# Side-chain edits in a minibinder against the anti-CBASS protein Acb1

The target was the anti-CBASS protein Acb1 from Risingsunvirus risingsun.

Target sequence: MGLGYIDVKLDSKQEDDLIRDLTTLGIKALPKGKYHCTVIYDKREELDKPLCDIDPEQVFEAHVVEVKPLGDALVFTMTSKDIYDEFRRLQEAGYQHSFPELLVHMSICYDFSAYDKLKVEQFMGRWIGRNIQFSRESLQPVKY

Starting binder sequence: GIVEVGENAEEESDEELDELLEEFKKEVTPEKLKEYSLEEAKEQLENIKRLMDAYDKKEPYDREKERQANELYGEVYKRKIALKLAQQ

A model of the two together, with the target as the first chain:
Amino acid sequence: MGLGYIDVKLDSKQEDDLIRDLTTLGIKALPKGKYHCTVIYDKREELDKPLCDIDPEQVFEAHVVEVKPLGDALVFTMTSKDIYDEFRRLQEAGYQHSFPELLVHMSICYDFSAYDKLKVEQFMGRWIGRNIQFSRESLQPVKY
Amino acid sequence: GIVEVGENAEEESDEELDELLEEFKKEVTPEKLKEYSLEEAKEQLENIKRLMDAYDKKEPYDREKERQANELYGEVYKRKIALKLAQQ
């Protein structure tokens, strides 16, 4: 088990807004504290200590551009200079992302086929075009 | 109307990107959005996304300009949703 999973967490107030909007539409939101965006995912098992420092207070801005399926989840895809800069900084420190590129995204809900497509699109209209913030970057073990 | 942004927009000067942003501001207004077709809304979203991608790559990074572009993206997206609902 290696220390290769780094993520950032959605701003607490924006998370409250997201959970409220989903709940209003009858969509099951994730529990408070679970909305996050992966910055790097390094599956190497030999990582037993951090390769660089991270700053839990640093704020990363992202721009919501699309809502689409990814596996079993419905996700926001986002653009973010801040998150891509951190990804590159982590790579320079020696982390190796498991995929060729980072997809900047955040899972919104699961089992989305059960929801009315038009209601999901109305939710999209409320969130696409928003500028959102992440912080509380943390290093975690990869689970294999 | 549609504001065209080429696939190589990252090669444009800051001034040229800013001119495109101002053109989008003129074309993405409540009054003009009412005249968009569904296909025009889809096309405009692609063009605004290219502008946002170009701002992502510029040095120095102009955070406020990209925020403005993303907000316009959201307004066109709302129009796209309204048009899809009207077709149902």

All structures and effects on binding were computational predictions; none was measured.

## Round 1

The edits p.Glu66Asp + p.Asn70Gln + p.Gly74Glu, all in binder helix 4, sharply decreased predicted affinity. In the starting design, Glu66 and Asn70 lay against target His63, Asn70 hydrogen-bonded to the target's Gly129–Asn131 segment, and Gly74 grazed target Ile128 and Gly129. The variant could not be placed reliably, so the starting design remained the parent, the running best to which edits were applied.

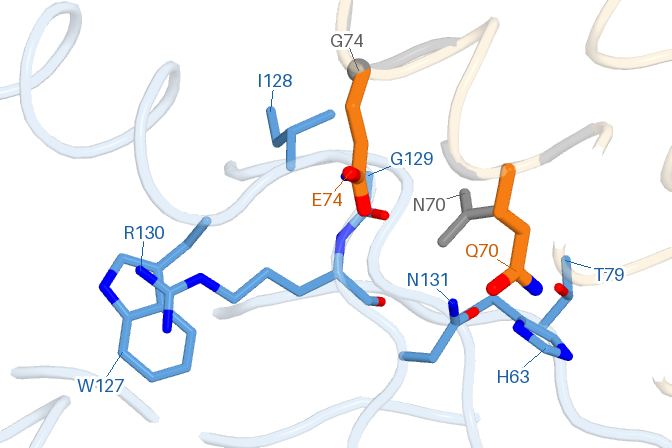
Edits p.Asn70Gln + p.Gly74Glu overlaid on the parent's pose near target His63 and Gly129, with old side chains gray, new ones orange and target residues blue. Dashes in these pictures mark polar contacts in a single prediction; the description keeps to bonds found in a majority of the models.

## Round 2

With p.Lys78Gln in helix 4, computed binding went down. Both side chains rested against target Gly125, but binder Tyr73 lost its hydrogen bond to the target Val65 backbone. New contacts elsewhere apparently did not offset the loss of that bond or of the positive charge, and the parent was kept.

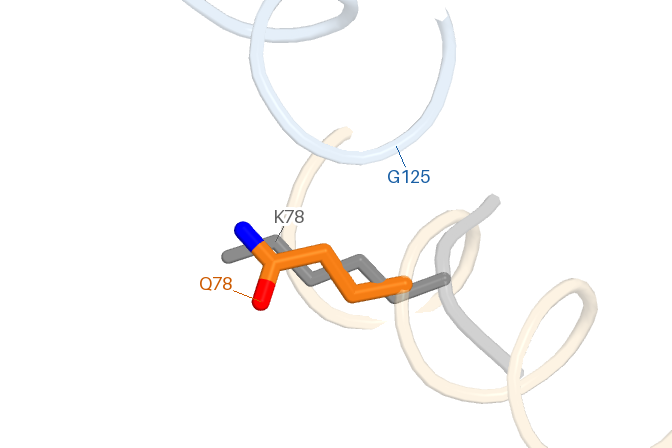
Edit p.Lys78Gln beside target Gly125.

## Round 3

Predicted affinity was far lower for p.Tyr61Pro + p.Arg67Glu. The binder's loop residue 61 lost contact with target Lys81, while the charge reversal in helix 4 removed a salt bridge to target Glu61. The binder shifted, perhaps through repulsion between the acids, bringing its Glu67 to target His63 and the Lys81 backbone. Neither edit was retained.

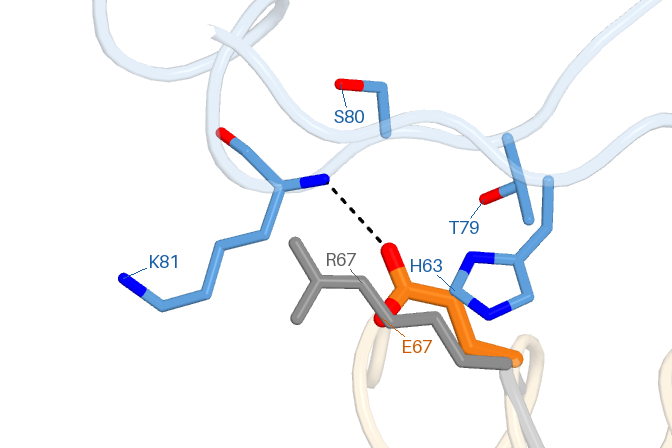
Edit p.Arg67Glu near target His63 and Lys81, with the parent overlaid on the new pose.

## Round 4

The loop edit p.Tyr61Glu lowered predicted affinity and was discarded. Although glutamate could in principle pair with target Lys81, it scarcely reached the residue against which tyrosine had rested. The pose moved, and binder Glu59 lost its salt bridge to that lysine, suggesting that the ring had helped seat the loop.

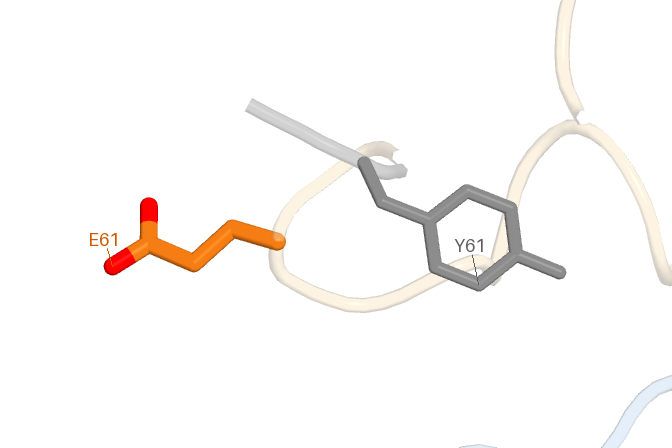
Edit p.Tyr61Glu, with the parent overlaid on the new pose.

## Round 5

After p.Glu59Leu + p.Tyr73Trp, computed binding fell steeply, and the parent stood. Leucine could not form the binder loop's salt bridge to target Lys81. In helix 4, tryptophan lacked the hydroxyl with which Tyr73 presumably bonded to the target Val65 backbone. No dependable complex emerged, and the two effects could not be separated.

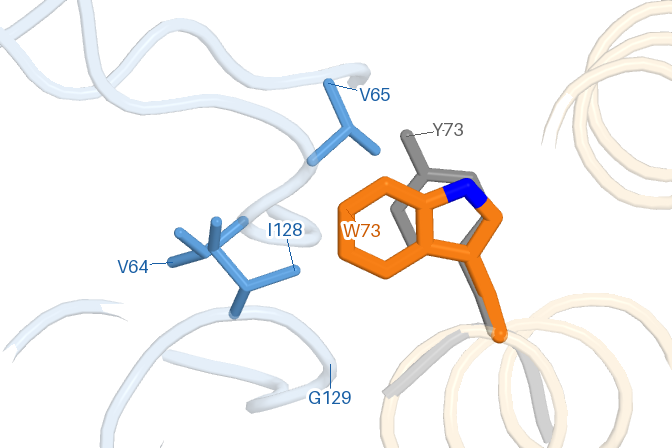
Edit p.Tyr73Trp overlaid on the parent's pose near target Val65 and Ile128.

## Round 6

On its own, p.Asn70Gln greatly decreased predicted affinity and was rejected. Binder Asn70 had hydrogen-bonded to target Asn131 and the backbone of Gly129 and Arg130. Glutamine offered the same amide one methylene farther out, yet left the binder's placement uncertain, suggesting a site sensitive to side-chain geometry.

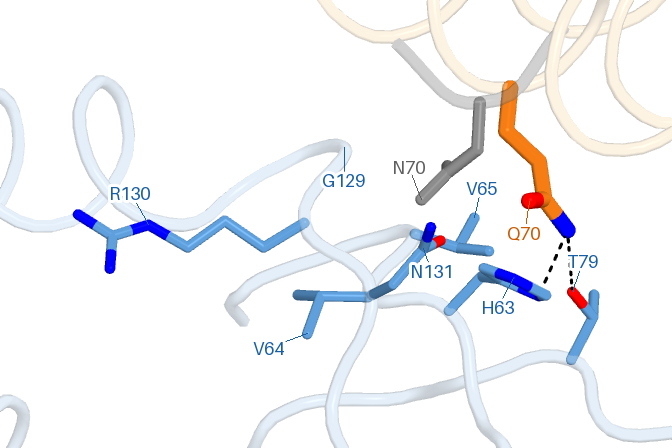
Edit p.Asn70Gln among target His63, Gly129, Arg130 and Asn131.

## Round 7

The helix 4 edit p.Tyr77Asp gave much lower predicted affinity and was dropped. Tyrosine had covered target Met124 and Ile128, whereas the variant found no convincing binding mode. A short, charged side chain was probably a poor partner for this nonpolar patch.

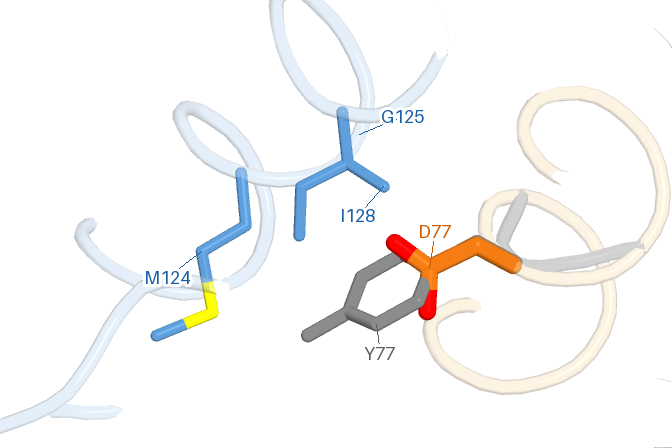
Edit p.Tyr77Asp overlaid on the parent's pose near target Met124, Gly125 and Ile128.

## Round 8

With p.Glu19Lys + p.Asp56Gln + p.Glu71Lys, predicted affinity increased, and the variant became the parent. In binder helix 3, Asp56 had only brushed target Thr79 and Lys81; the longer, neutral Gln56 hydrogen-bonded to the former and lay against the latter. Binder residue 19, in helix 1, made no stable contact, and residue 71, in helix 4, stayed marginal.

Elsewhere, binder Asn70 traded its hydrogen bond with target Asn131 for one with His63, and binder Glu59 lost its salt bridge. Gln56 offered the most visible explanation, but it was not isolated, and the binder's more positive charge may also have mattered.

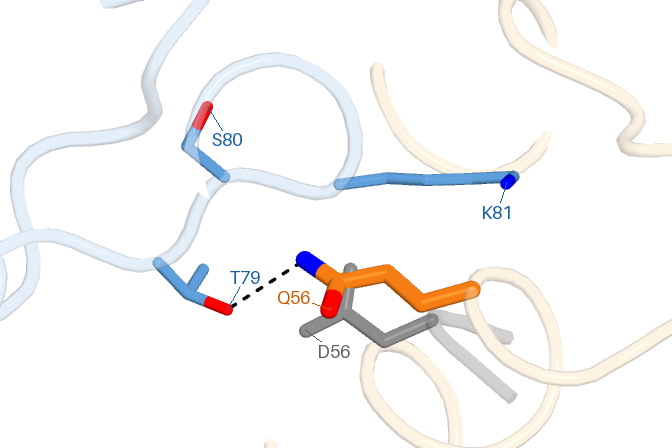
Edit p.Asp56Gln beside target Thr79, Ser80 and Lys81.

## Round 9

The pair p.Glu12Tyr + p.Met52Ala raised computed binding and was carried forward. Binder loop residue 12 had no lasting target contact in either form. Alanine in helix 3 gave up methionine's contact with target His63, and binder Asn70 lost its hold on target Gly129. These losses did not explain the gain.

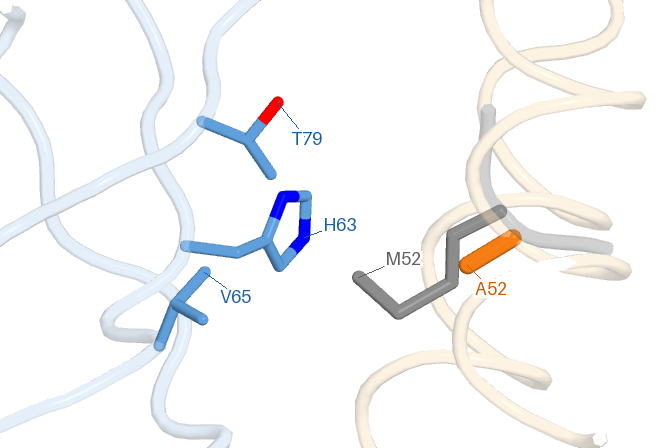
Edit p.Met52Ala near target His63, Val65 and Thr79.

## Round 10

For p.Tyr61Lys + p.Asn70Ala, predicted affinity was far lower than for the parent, which was kept. Lysine put a like charge where binder Tyr61 had met target Lys81, and alanine removed the amide beside target His63. Either could have contributed, but the modelled complex was too uncertain to show how.

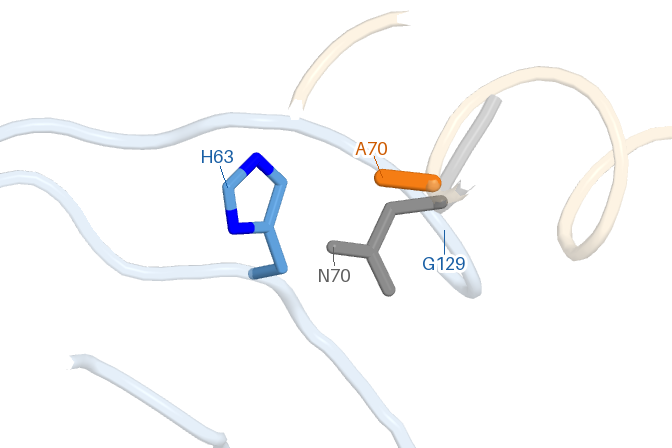
Edit p.Asn70Ala overlaid on the parent's pose near target His63 and Gly129.

## Round 11

Combining p.Glu66Asp + p.Asn70His + p.Gly74Tyr sent computed binding down sharply, leaving the parent unchanged. Rings replaced binder Asn70, next to target His63, and binder Gly74, near target Ile128 and Gly129, while the peripheral Glu66 was shortened. Crowding along helix 4 was plausible, although there was no reliable structure to confirm it.

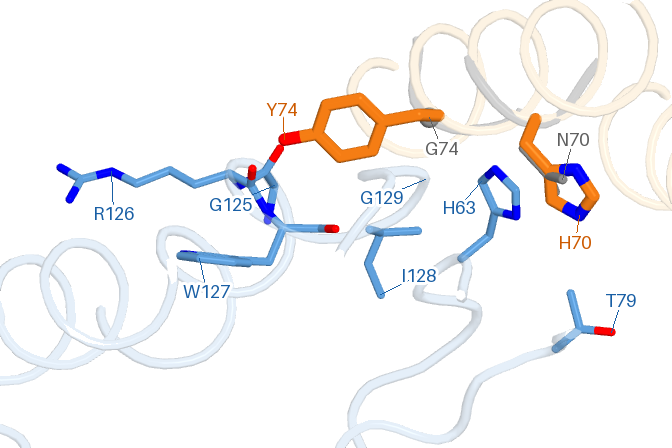
Edits p.Asn70His + p.Gly74Tyr overlaid on the parent's pose near target His63, Ile128 and Gly129.

## Round 12

The helix 3 edits p.Lys49Phe + p.Gln56Asn left predicted affinity essentially unchanged and were not adopted. Phenylalanine contacted target Val65 as lysine had, while the shorter Asn56 lost the hydrogen bond to target Thr79 and only skimmed Lys81. Either those contacts mattered little or phenylalanine compensated.

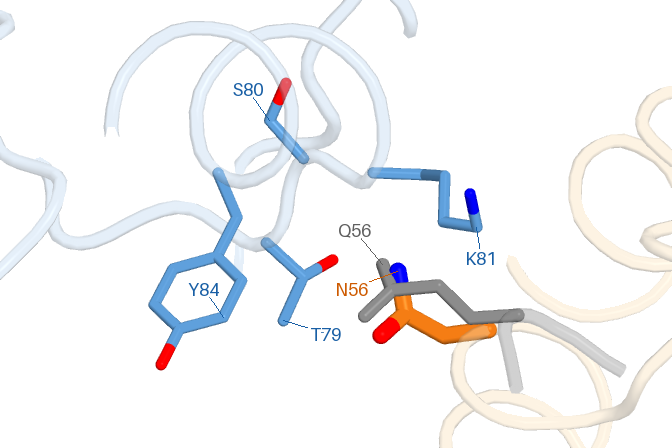
Edit p.Gln56Asn near target Thr79, Ser80, Lys81 and Tyr84.

## Round 13

Under p.Tyr61His + p.Lys84Gly, predicted affinity decreased, so the parent stayed. Histidine preserved the loop's contact with target Lys81, but glycine removed the salt bridge to target Glu121 and may have loosened helix 4. Binder Glu59 regained its salt bridge to target Lys81, while binder Arg63 lost its packing against target Glu61.

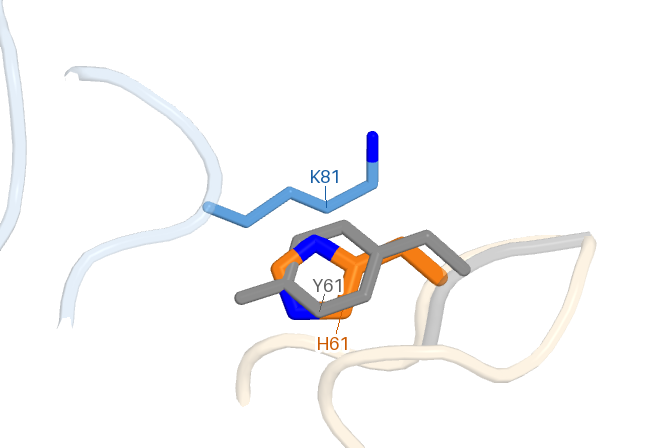
Edit p.Tyr61His beside target Lys81.

## Round 14

The set p.Glu59Asn + p.Tyr73Val + p.Gln88Trp markedly reduced computed binding and was discarded. Binder Val73 lost tyrosine's contacts with target Val65 and Ile128, including the backbone hydrogen bond, probably because it was too short and had no hydroxyl. Binder Asn59 made no stable contact, and Gln56 lost its bond to target Thr79. The terminal Trp88 reached target Leu118, evidently without making up the deficit.

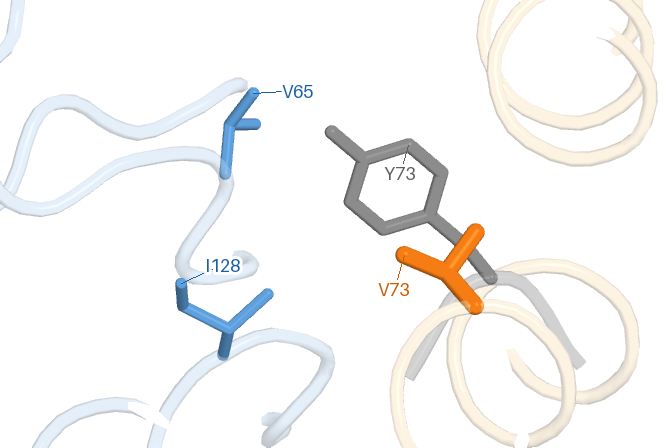
Edit p.Tyr73Val near target Val65 and Ile128.

## Round 15

Introducing p.Arg67Phe + p.Lys71Leu + p.Tyr73Ile made predicted affinity much lower, and none was kept. These nonpolar replacements in helix 4 could supply neither Arg67's salt bridge to target Glu61 nor Tyr73's hydrogen bond to target Val65. Binder Lys71 had been only marginally engaged. The variant's position was unresolved, so the cause remained tentative.

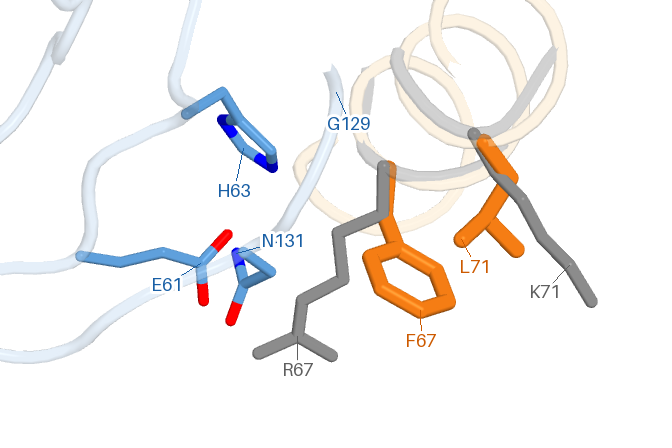
Edits p.Arg67Phe + p.Lys71Leu overlaid on the parent's pose near target Glu61, His63, Gly129 and Asn131.

## Round 16

With p.Lys78Arg, computed binding went up, giving a new parent. Arginine kept the contact with target Gly125 and added hydrogen bonds to the backbone of target Gly125 and Ile128. Farther along helix 4, binder Ile81 and Leu85 gained contact with target Gln122, and binder Lys84 exchanged its salt bridge for contact with target Leu118; binder Tyr77 left target Met124. Given glutamine's result in round 2, the site appeared to favor a long, positively charged donor able to reach backbone carbonyls.

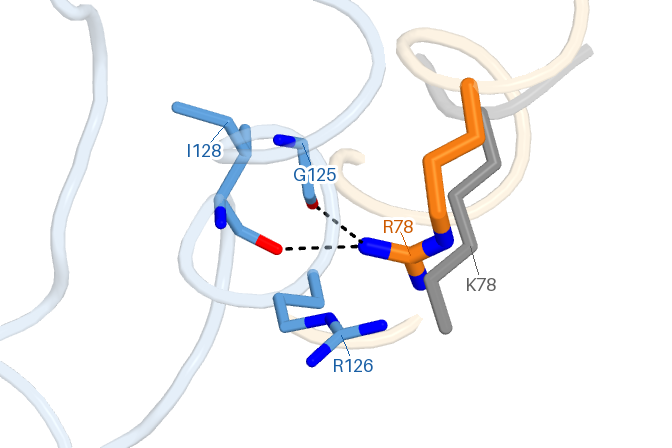
Edit p.Lys78Arg beside target Gly125, Arg126 and Ile128.

## Round 17

The helix 4 pair p.Asn70Leu + p.Ala86Lys caused a large decrease in predicted affinity and was rejected. Leucine met target His63 as asparagine had, and binder residue 86 made no stable contact either way. The contacts thus gave no explanation, although round 6 made the replacement of Asn70 the likelier cause.

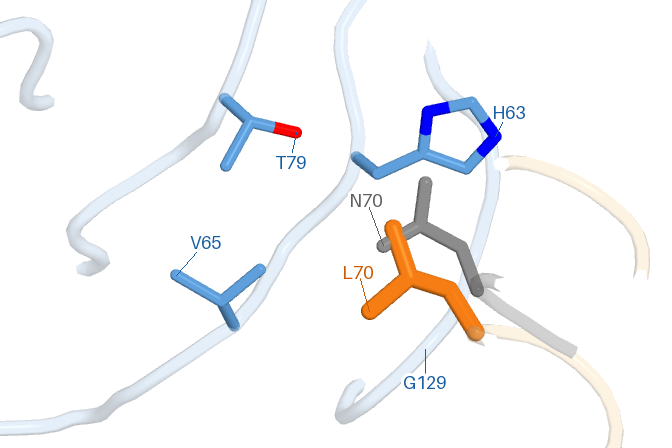
Edit p.Asn70Leu near target His63, Val65, Thr79 and Gly129.

## The best design and what the target favored

The best design came from round 16 and carried p.Glu12Tyr + p.Glu19Lys + p.Met52Ala + p.Asp56Gln + p.Glu71Lys + p.Lys78Arg. Its predicted affinity was far higher than the starting design's, and its interface was modelled with confidence.

Final binder sequence: GIVEVGENAEEYSDEELDKLLEEFKKEVTPEKLKEYSLEEAKEQLENIKRLADAYQKKEPYDREKERQANKLYGEVYRRKIALKLAQQ

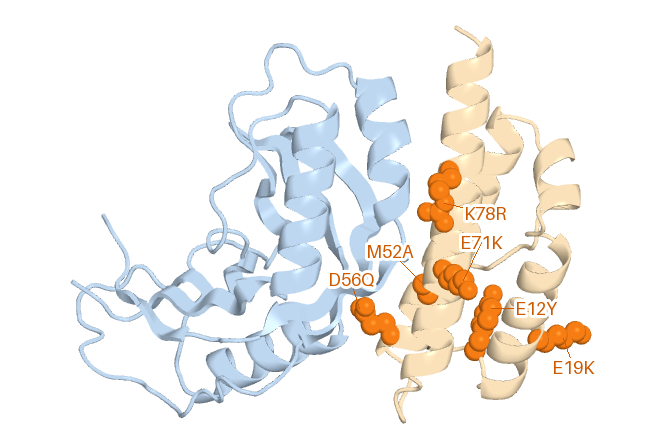
The final complex, with the target pale blue, the binder pale orange and side chains differing from the start as orange spheres.

The predictions favored an interface carried mainly by binder helix 4. Its Arg63 and Arg67 paired with target Glu61, and Arg63 also with target Asp82. Its Asn70 sat against target His63, its aromatic Tyr73 and Tyr77 together covered target Val65 and Ile128, and its Tyr73 and Arg78 hydrogen-bonded to the target backbone. The binder's aliphatic Ile81 and Leu85 lay along the target helix bearing Leu118 and Gln122. Outside helix 4, binder Tyr61 and Gln56 met target Lys81.

The predictions disfavored replacing binder Asn70, even with glutamine, placing acids at binder positions 61 or 77, and using neutral glutamine at 78. Variants that replaced binder Arg67 or Tyr73, or enlarged Gly74, also fared poorly, although those edits were tested only in combination.